Student: What is the target, and where does the binder sit on it?

Tutor: It is a hydrogenase maturation protease from Mycobacteriaceae. The site combines a helical surface, where hydrophobic side chains lie among charged ones, with neighbouring loops. Every structure and every effect on binding discussed here is computed, not measured.

Student: The target sequence is MTGETGGIVIIGIGNGYRRDDGVGVAVAAALDVRAIPSVVAKTGIADPMSLVEAWTGASLVVIIDAAIANPSDPGRIRRCDLTDLCIQSDGLHSHRIDIERTYALGRVLGRVPGELVLFTIEVPDTDHGIGLSRPVAGAVPKVVEMVVAEIGRALQAR

The starting minibinder, 92 residues long, is SRRARILAALDREYRERVAEYRRKHRNLFREADGVEARIDREEAAGGLSEADERRIAETRRAIPELREHLPDALPNALADLREEIRERARAV

Computed backbone of the complex, before any changes:
């Protein structure tokens, strides 16, 4: 199996058929179009073991996911890293992958990335359909630039 | 028909991904058992750094919690997969 040692992996979590739950997929798709060397964008990851497999060997993994918070501030962007993984929304943990628990699983298995950064975009409670609400769609280019900055920082630190 | 072929391909994909999730879930329990054996051997061999000792202690604390919660990961992943496949089938 070809290793991914030293690579950078962008993972968009979510379902593009559930309106704002597709925001992570939208960010990952936008980054994929950039064709940044040494960077791979992935989507369609829905279980903890697949997430661990996706980040094994990476020097940096950046995860983009939707979050629900109270009070609601749709489009709000939060950044978390390994030292301050945030517990921001119970809805995020109940619907998708629990990032903190999945990282703990990775540590037990000896399969963790060199760095892990999580961006969440706060979404309203959406149910169905294709397309992002206006505030969430407005967050996509902002998160894309934040992810590009993370990639630059990680490559510079090598 | 073209619609029927697309739906049949989706069903095959669904079945393959279900089988993959079930295999990964079984492998996860086996891997957790292997981790305990590996850290036992590391401790017996000696020469561990303080960082290694902290990692091993952290791992020993985490394994019981993960074993308690690992059974829930498969149903959640399968539910998400079913929803994805249903929505893709509607778009056909």
């Amino acid at each position: 199996m070809t290793g991914e040692t030293g690579g950078i992996v962008i993972i968009g979590i979510g379902n593009g058929y559930r309106r704002d739950d597709g925001v992570g997929v939208a960010v990952a798709a936008a980054l994929d179009v950039r064709a940044i060397p040494s960077v791979v964008a992935k989507t369609g990851i829905a279980d903890p073991m697949s997430l661990v497999e996706a980040w094994t060997g990476a020097s940096l993994v950046v995860i983009i996911d939707a979050a629900i918070a109270n009070p609601s501030d749709p489009g709000r962007i939060r950044r978390c890293d390994l030292t301050d993984l945030c517990i921001q929304s119970d809805g995020l943990h109940s619907h998708r992958i629990d990032i903190e628990r999945t990282y703990a699983l990775g540590r037990v298995l000896g399969r963790v990335p060199g760095e892990l950064v999580l961006f969440t975009i706060e979404v309203p409670d959406t149910d169905h359909g294709i397309g992002l609400s206006r505030p969430v769609a407005g967050a996509v280019p902002k998160v894309v630039e934040m992810v590009v900055a993370e990639i630059g920082r990680a490559l510079q630190a090598r | 028909s073209r619609r029927a072929r697309i739906l049949a391909a989706l069903d095959r994909e669904y079945r393959e991904r279900v089988a993959e999730y079930r295999r990964k879930h079984r492998n996860l329990f086996r891997e957790a058992d292997g981790v305990e054996a590996r850290i036992d051997r590391e401790e017996a061999a000696g020469g561990l750094s303080e960082a290694d000792e902290r990692r091993i202690a952290e791992t020993r604390r985490a394994i019981p919690e993960l074993r308690e919660h690992l059974p829930d990961a498969l149903p959640n992943a399968l539910a998400d997969l079913r929803e994805e496949i249903r929505e893709r089938a509607r778009a056909v």

How do they meet?

Tutor: Through two binder helices. On the first, K24 and E31 form salt bridges with target E53 and R111, while L28 rests on target M49 and L105. On the second, I63 and L66 cover target V108, and E87 and R88 reach target Y17 in a loop. Each step makes one or more changes to the parent sequence, meaning the best binder so far.

Student: Is E31R tolerated without loss of affinity?

Tutor: No, predicted affinity falls. Binder E31 pairs with target R111, and with arginine there the complex cannot be modelled reliably. Bringing two positive charges together is the likely problem, and the parent sequence keeps its glutamate.

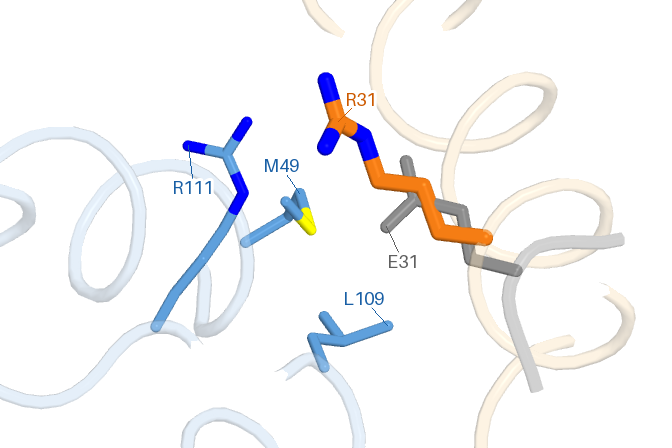
Binder change E31R near target M49, L109 and R111, with the old side chain gray, the new one orange and target residues blue. Throughout, dashed lines are the polar contacts of just the one model drawn; the discussion ignores those that don't recur across predictions.

Student: How does K24H fare against the parent sequence?

Tutor: It is predicted to fare far worse. Binder K24 lies against target M49 and E53, hydrogen-bonds to S50 and forms a salt bridge with E53. The variant has no dependable placement. Histidine is shorter and mostly uncharged, so it probably supplies neither the reach nor the charge.

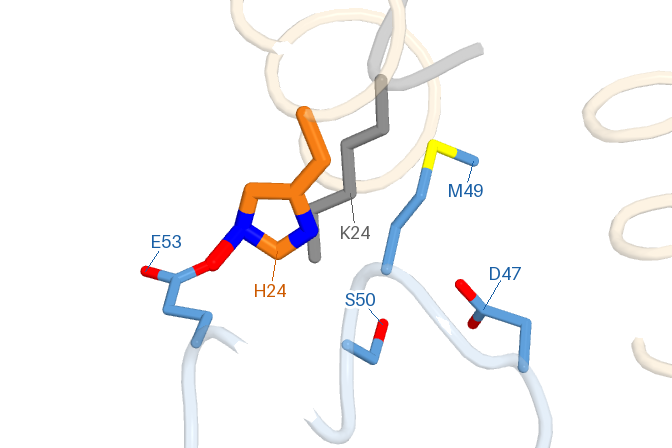
Binder change K24H beside target D47, M49, S50 and E53.

Student: Would ordering A62L give me a better binder?

Tutor: No, an equivalent one is expected. Binder A62, on the second helix, only grazes target V108, whereas leucine settles against both A104 and V108. The added hydrophobic contact brings no clear benefit, so alanine stays.

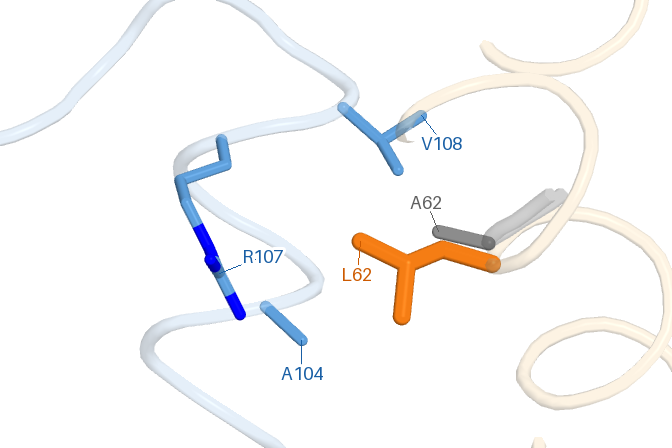
Binder change A62L with target A104, R107 and V108.

Student: Does Y21L make the association less stable?

Tutor: No, modelled stability is about the same. Tyrosine and leucine both lean on target D47 from the first helix, which suggests that this contact does not need an aromatic ring. The parent sequence is unchanged.

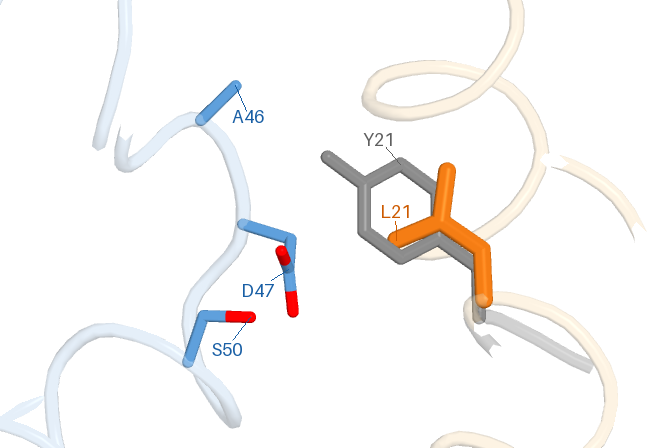
Binder change Y21L near target A46, D47 and S50.

Student: Does E65R strengthen the binder's hold?

Tutor: No, predicted binding weakens. Binder E65, on the second helix, only brushes target R101, and the variant's position on the target is uncertain. Charges act at a distance, so repulsion from R101 could matter despite so little direct contact. Glutamate stays.

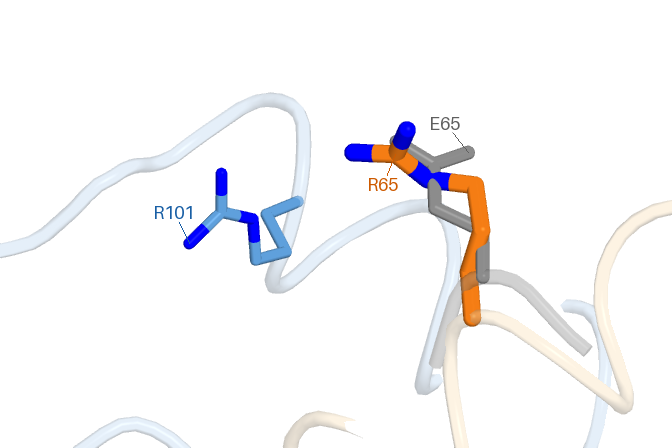
Binder change E65R next to target R101.

Student: Is E87D tolerated?

Tutor: Yes, and computed affinity even improves. Binder E87 rests on target Y17, whereas the shorter aspartate hydrogen-bonds to target N15 and lies against R18, forming a salt bridge. It seems to place the same charge nearer to polar partners. Elsewhere, binder E31, R90 and A91 gain contact with target L109, H128 and Y17, respectively. Binder A73 and E83 lose their packing against target P48 and R18, and binder D80 loses its salt bridge to target R96. E87D joins the parent sequence.

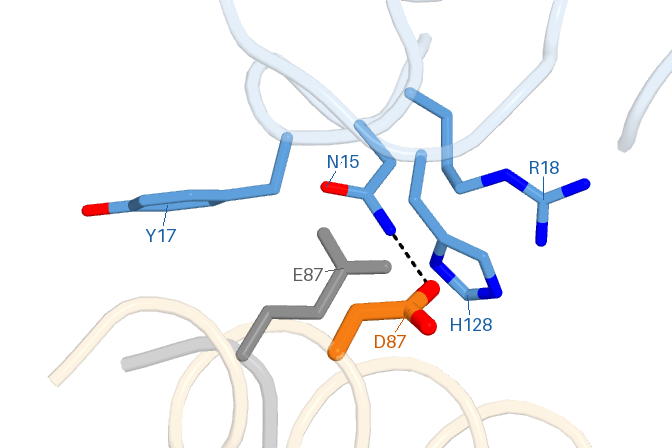
Binder change E87D among target N15, Y17, R18 and H128.

Student: How does E58D compare with that parent sequence?

Tutor: About equally, in the prediction. Binder E58, on the second helix, has a salt bridge to target R107, which aspartate scarcely reaches. Meanwhile binder V35 meets target L109, and binder R38 hydrogen-bonds to the backbone of target V108, perhaps offsetting the loss. The change is not kept.

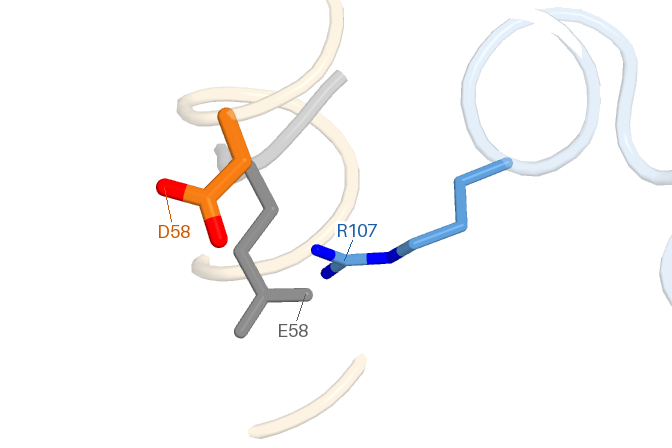
Binder change E58D beside target R107.

Student: Would L66Q give me a better binder than I have now?

Tutor: Yes, it is predicted to, and it is carried forward. Glutamine lies against target L105 and V108 as leucine does, and binder L70 now touches L105 too. The methylene groups of glutamine can cover a hydrophobic surface despite its polar tip, though these contacts only partly explain the gain.

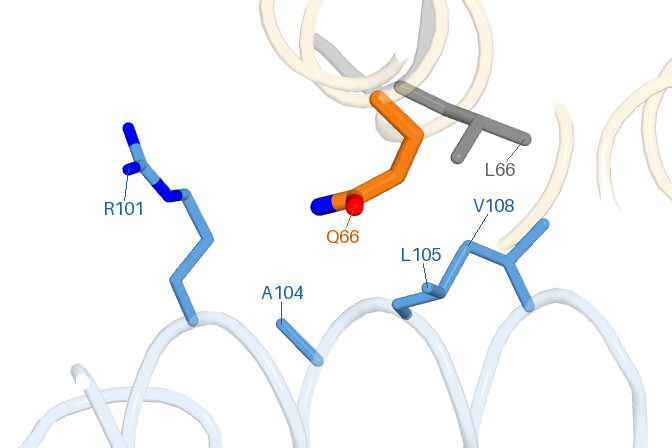
Binder change L66Q with target R101, A104, L105 and V108.

Student: Do L28M and A73W together make the association less stable?

Tutor: Yes, it is modelled as less stable. Methionine keeps the contacts of binder L28 with target M49 and L105. On the second helix, A73 only skims target P48 and M49, while tryptophan presses on P48, R101 and L105. Its bulk or methionine's flexibility might be costly, but neither change is tested alone. Both are dropped.

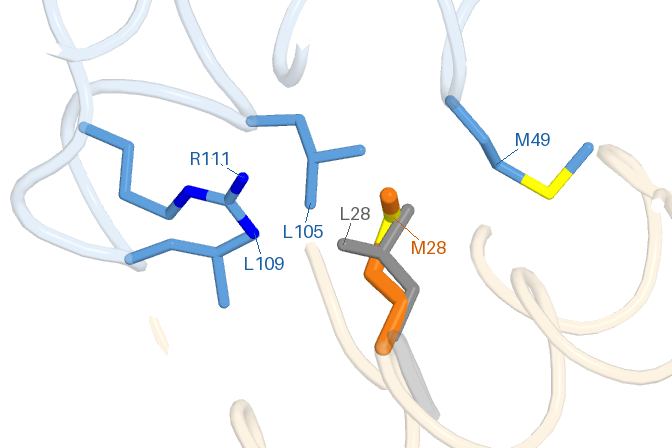
Binder change L28M near target M49, L105, L109 and R111.

Student: Does H25N tighten the hold on the target?

Tutor: No, computed binding gets weaker. Binder H25, on the first helix, rests against target M49. Asparagine makes no lasting target contact, and binder K24 loses touch with M49 as well. The ring probably covers methionine better than a small amide can, and histidine stays.

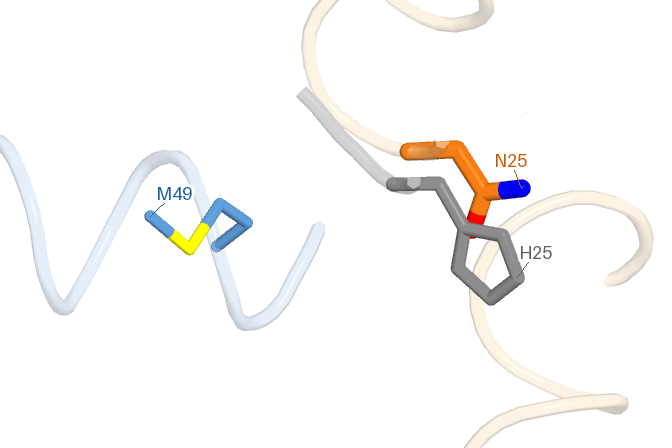
Binder change H25N next to target M49.

Student: Is I63T tolerated without losing affinity?

Tutor: Yes, predicted affinity actually rises. In the current parent sequence, I63 hardly meets target V108, whereas threonine sits against it. Binder Q66 also gains contact with target A104 and a hydrogen bond to the backbone of L105. The smaller side chain may let the second helix settle more snugly. I63T is carried forward.

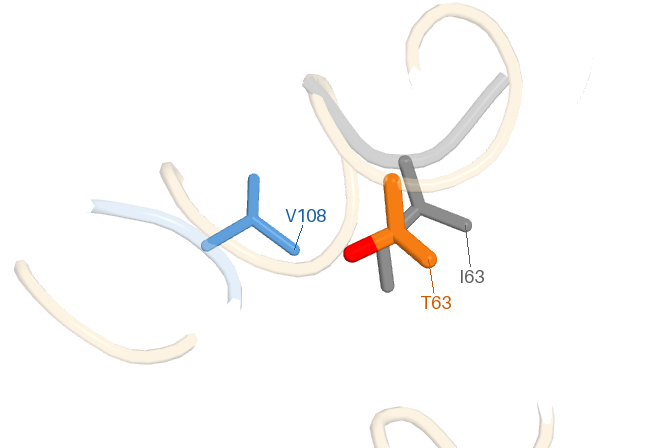
Binder change I63T beside target V108.

Student: How does the variant with A32Y and D87P fare?

Tutor: Far worse, by prediction, with no trustworthy bound arrangement. Binder A32, on the first helix, just grazes target L109, while D87 now hydrogen-bonds to target N15 and H128 and lies against R18. Proline cannot make those side-chain bonds and tends to disrupt helices, and tyrosine may crowd its surroundings. Either could be responsible, and neither is kept.

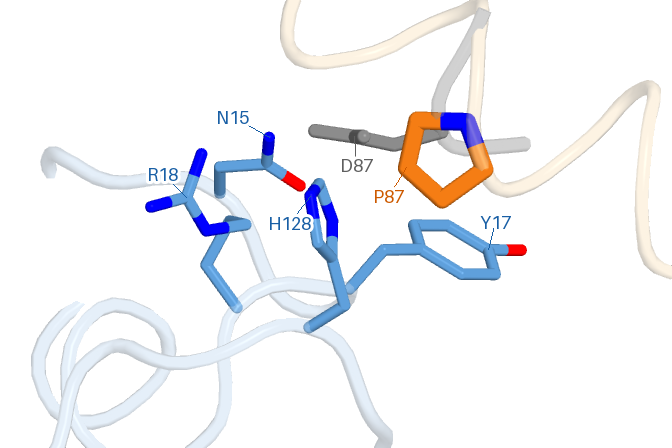
Binder change D87P, laid onto the earlier design's pose, with target N15, Y17, R18 and H128.

Student: Would ordering H25N on the current parent sequence give me a better binder?

Tutor: No, a far worse one is expected. Binder H25 still covers target M49, and this time the asparagine variant cannot be placed with confidence. Both steps suggest that this packing matters, although the contacts do not explain why the penalty is larger here.

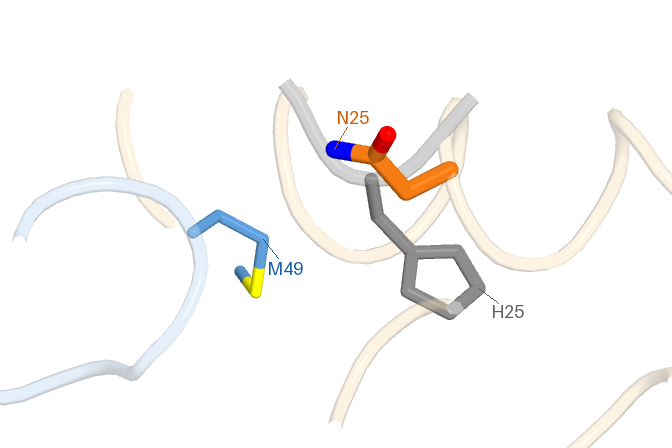
Binder change H25N, laid onto the earlier design's pose, near target M49.

Student: Does L28Q destabilize the association?

Tutor: Yes, predicted stability drops sharply. Binder L28 now nestles against target M49 and L109, and no convincing complex emerges with glutamine. A polar amide there probably has to shed water without finding a hydrogen-bond partner. Leucine stays, and the contrast with L66Q shows how much the same substitution depends on its surroundings.

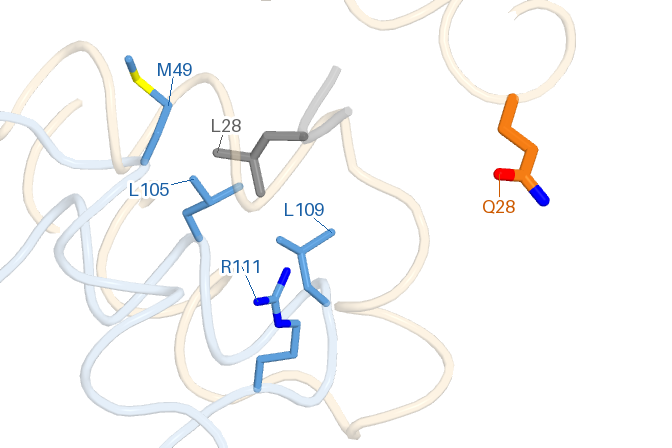
Binder change L28Q, laid onto the earlier design's pose, with target M49, L105, L109 and R111.

Student: Does R90L strengthen binding?

Tutor: No, modelled binding becomes much weaker. Binder R90, near the end of the second helix, lies along target H128 and hydrogen-bonds to it. The leucine variant has no reliable docking, plausibly because it lacks both the length and the polar tip. Arginine is retained.

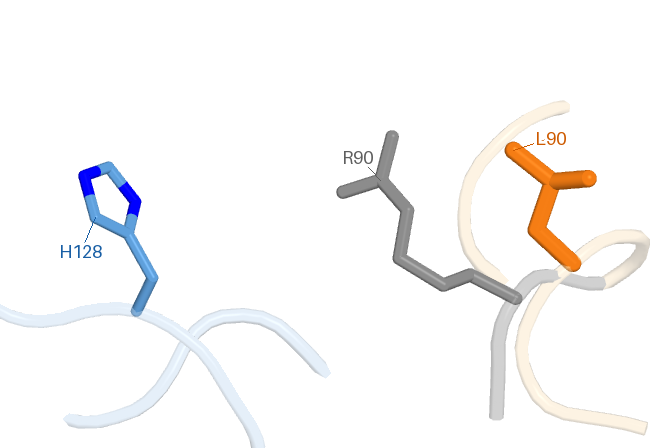
Binder change R90L next to target H128.

Student: Can the binder take T59Q without loss of affinity?

Tutor: Yes, with predicted affinity about unchanged. Binder T59, on the second helix, touches target V108, and glutamine instead hydrogen-bonds to that residue's backbone. However, binder R38 loses its own bond to the same backbone, so this looks like an exchange of donors. The parent sequence keeps threonine.

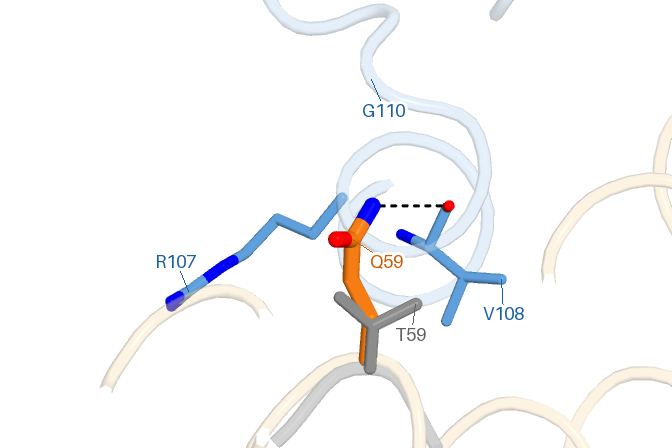
Binder change T59Q near target R107, V108 and G110.

Student: How does A77L compare with the parent sequence?

Tutor: It is predicted to do far worse. Binder A77, on the second helix, sits against target D47, and with leucine the binding mode is uncertain. Where a methyl group already reaches the target, there may be no room for a larger hydrophobic group, especially beside a charge. Alanine stays.

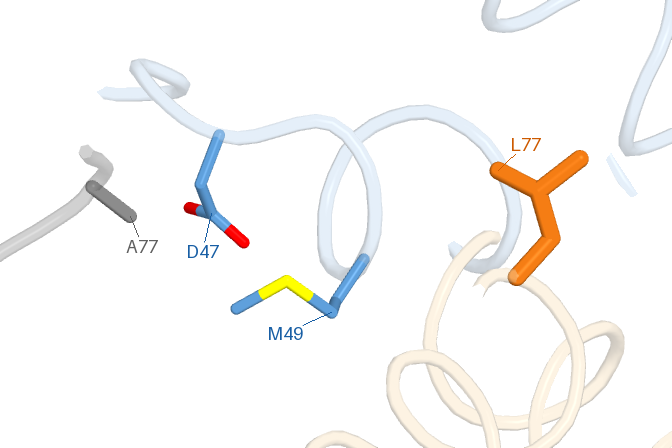
Binder change A77L, laid onto the earlier design's pose, beside target D47 and M49.

Student: Would ordering Y21L together with P71V give me a better binder?

Tutor: Yes, a better one is predicted, and both changes are kept. Binder Y21 now hydrogen-bonds to target D47 and touches D47 and M49, while leucine keeps only the packing against D47. Neither proline nor valine at binder position 71 has a persistent target contact. Binder K24, H69 and L70 gain packing against target S50, P48 and M49, respectively, while binder K24 and E31 let go of target M49 and L109. Removing a proline may relax the second helix. Still, the neutral result for Y21L alone comes from a different parent sequence, so neither change can take sole credit.

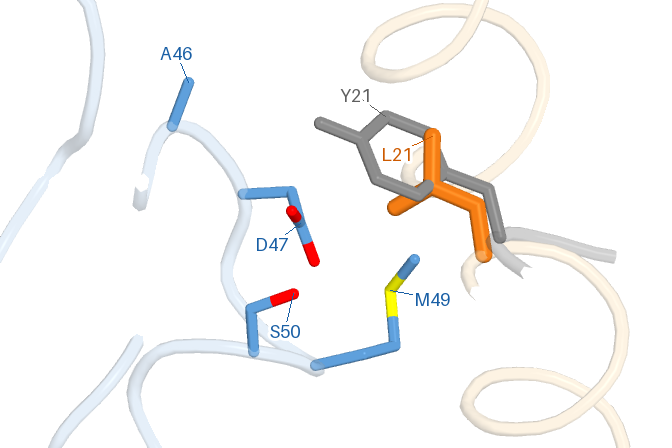
Binder change Y21L with target A46, D47, M49 and S50.

Student: Which design comes out best overall?

Tutor: The one carrying Y21L, I63T, L66Q, P71V and E87D. It is predicted to bind far better than the start, with a confidently modelled interface. Its sequence is SRRARILAALDREYRERVAELRRKHRNLFREADGVEARIDREEAAGGLSEADERRIAETRRATPEQREHLVDALPNALADLREEIRDRARAV

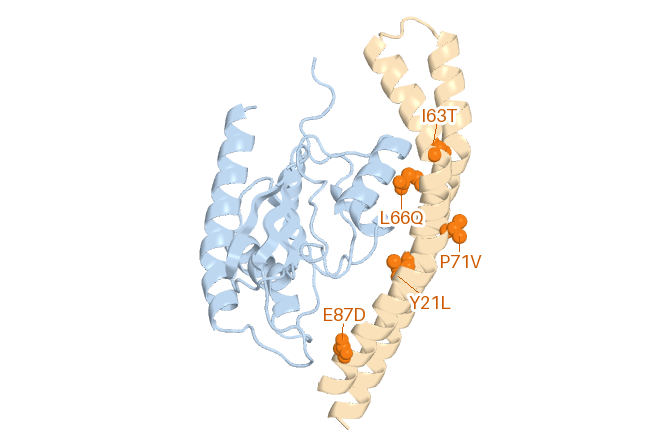
The whole final complex, with the target pale blue, the binder pale orange and side chains that differ from the start as orange spheres.

Student: So what does this target want from a binder?

Tutor: On the binder's first helix, the predictions favor covering target M49 with H25 and a hydrophobic L28, flanked by complementary charges: a long, positive K24 for target S50 and E53, and a negative E31 for target R111.

On the second helix, they favor a compact T63 against target V108, and Q66, which combines packing with a hydrogen bond to the backbone of target L105. Farther along, they prefer a small A77 against target D47, a short, acidic D87 among target N15, R18 and H128, and R90 reaching that same histidine. Binder L21 and V71 are favored as a pair.

They argue against arginine facing target R101 or R111, shorter replacements such as K24H, H25N and R90L, a polar side chain at binder position 28, and bulk at 77. The pairs L28M with A73W and A32Y with D87P are also disfavored. Binder positions 58, 59 and 62 accept the changes tried without predicted benefit, so a new contact is worth judging by what happens across the whole interface.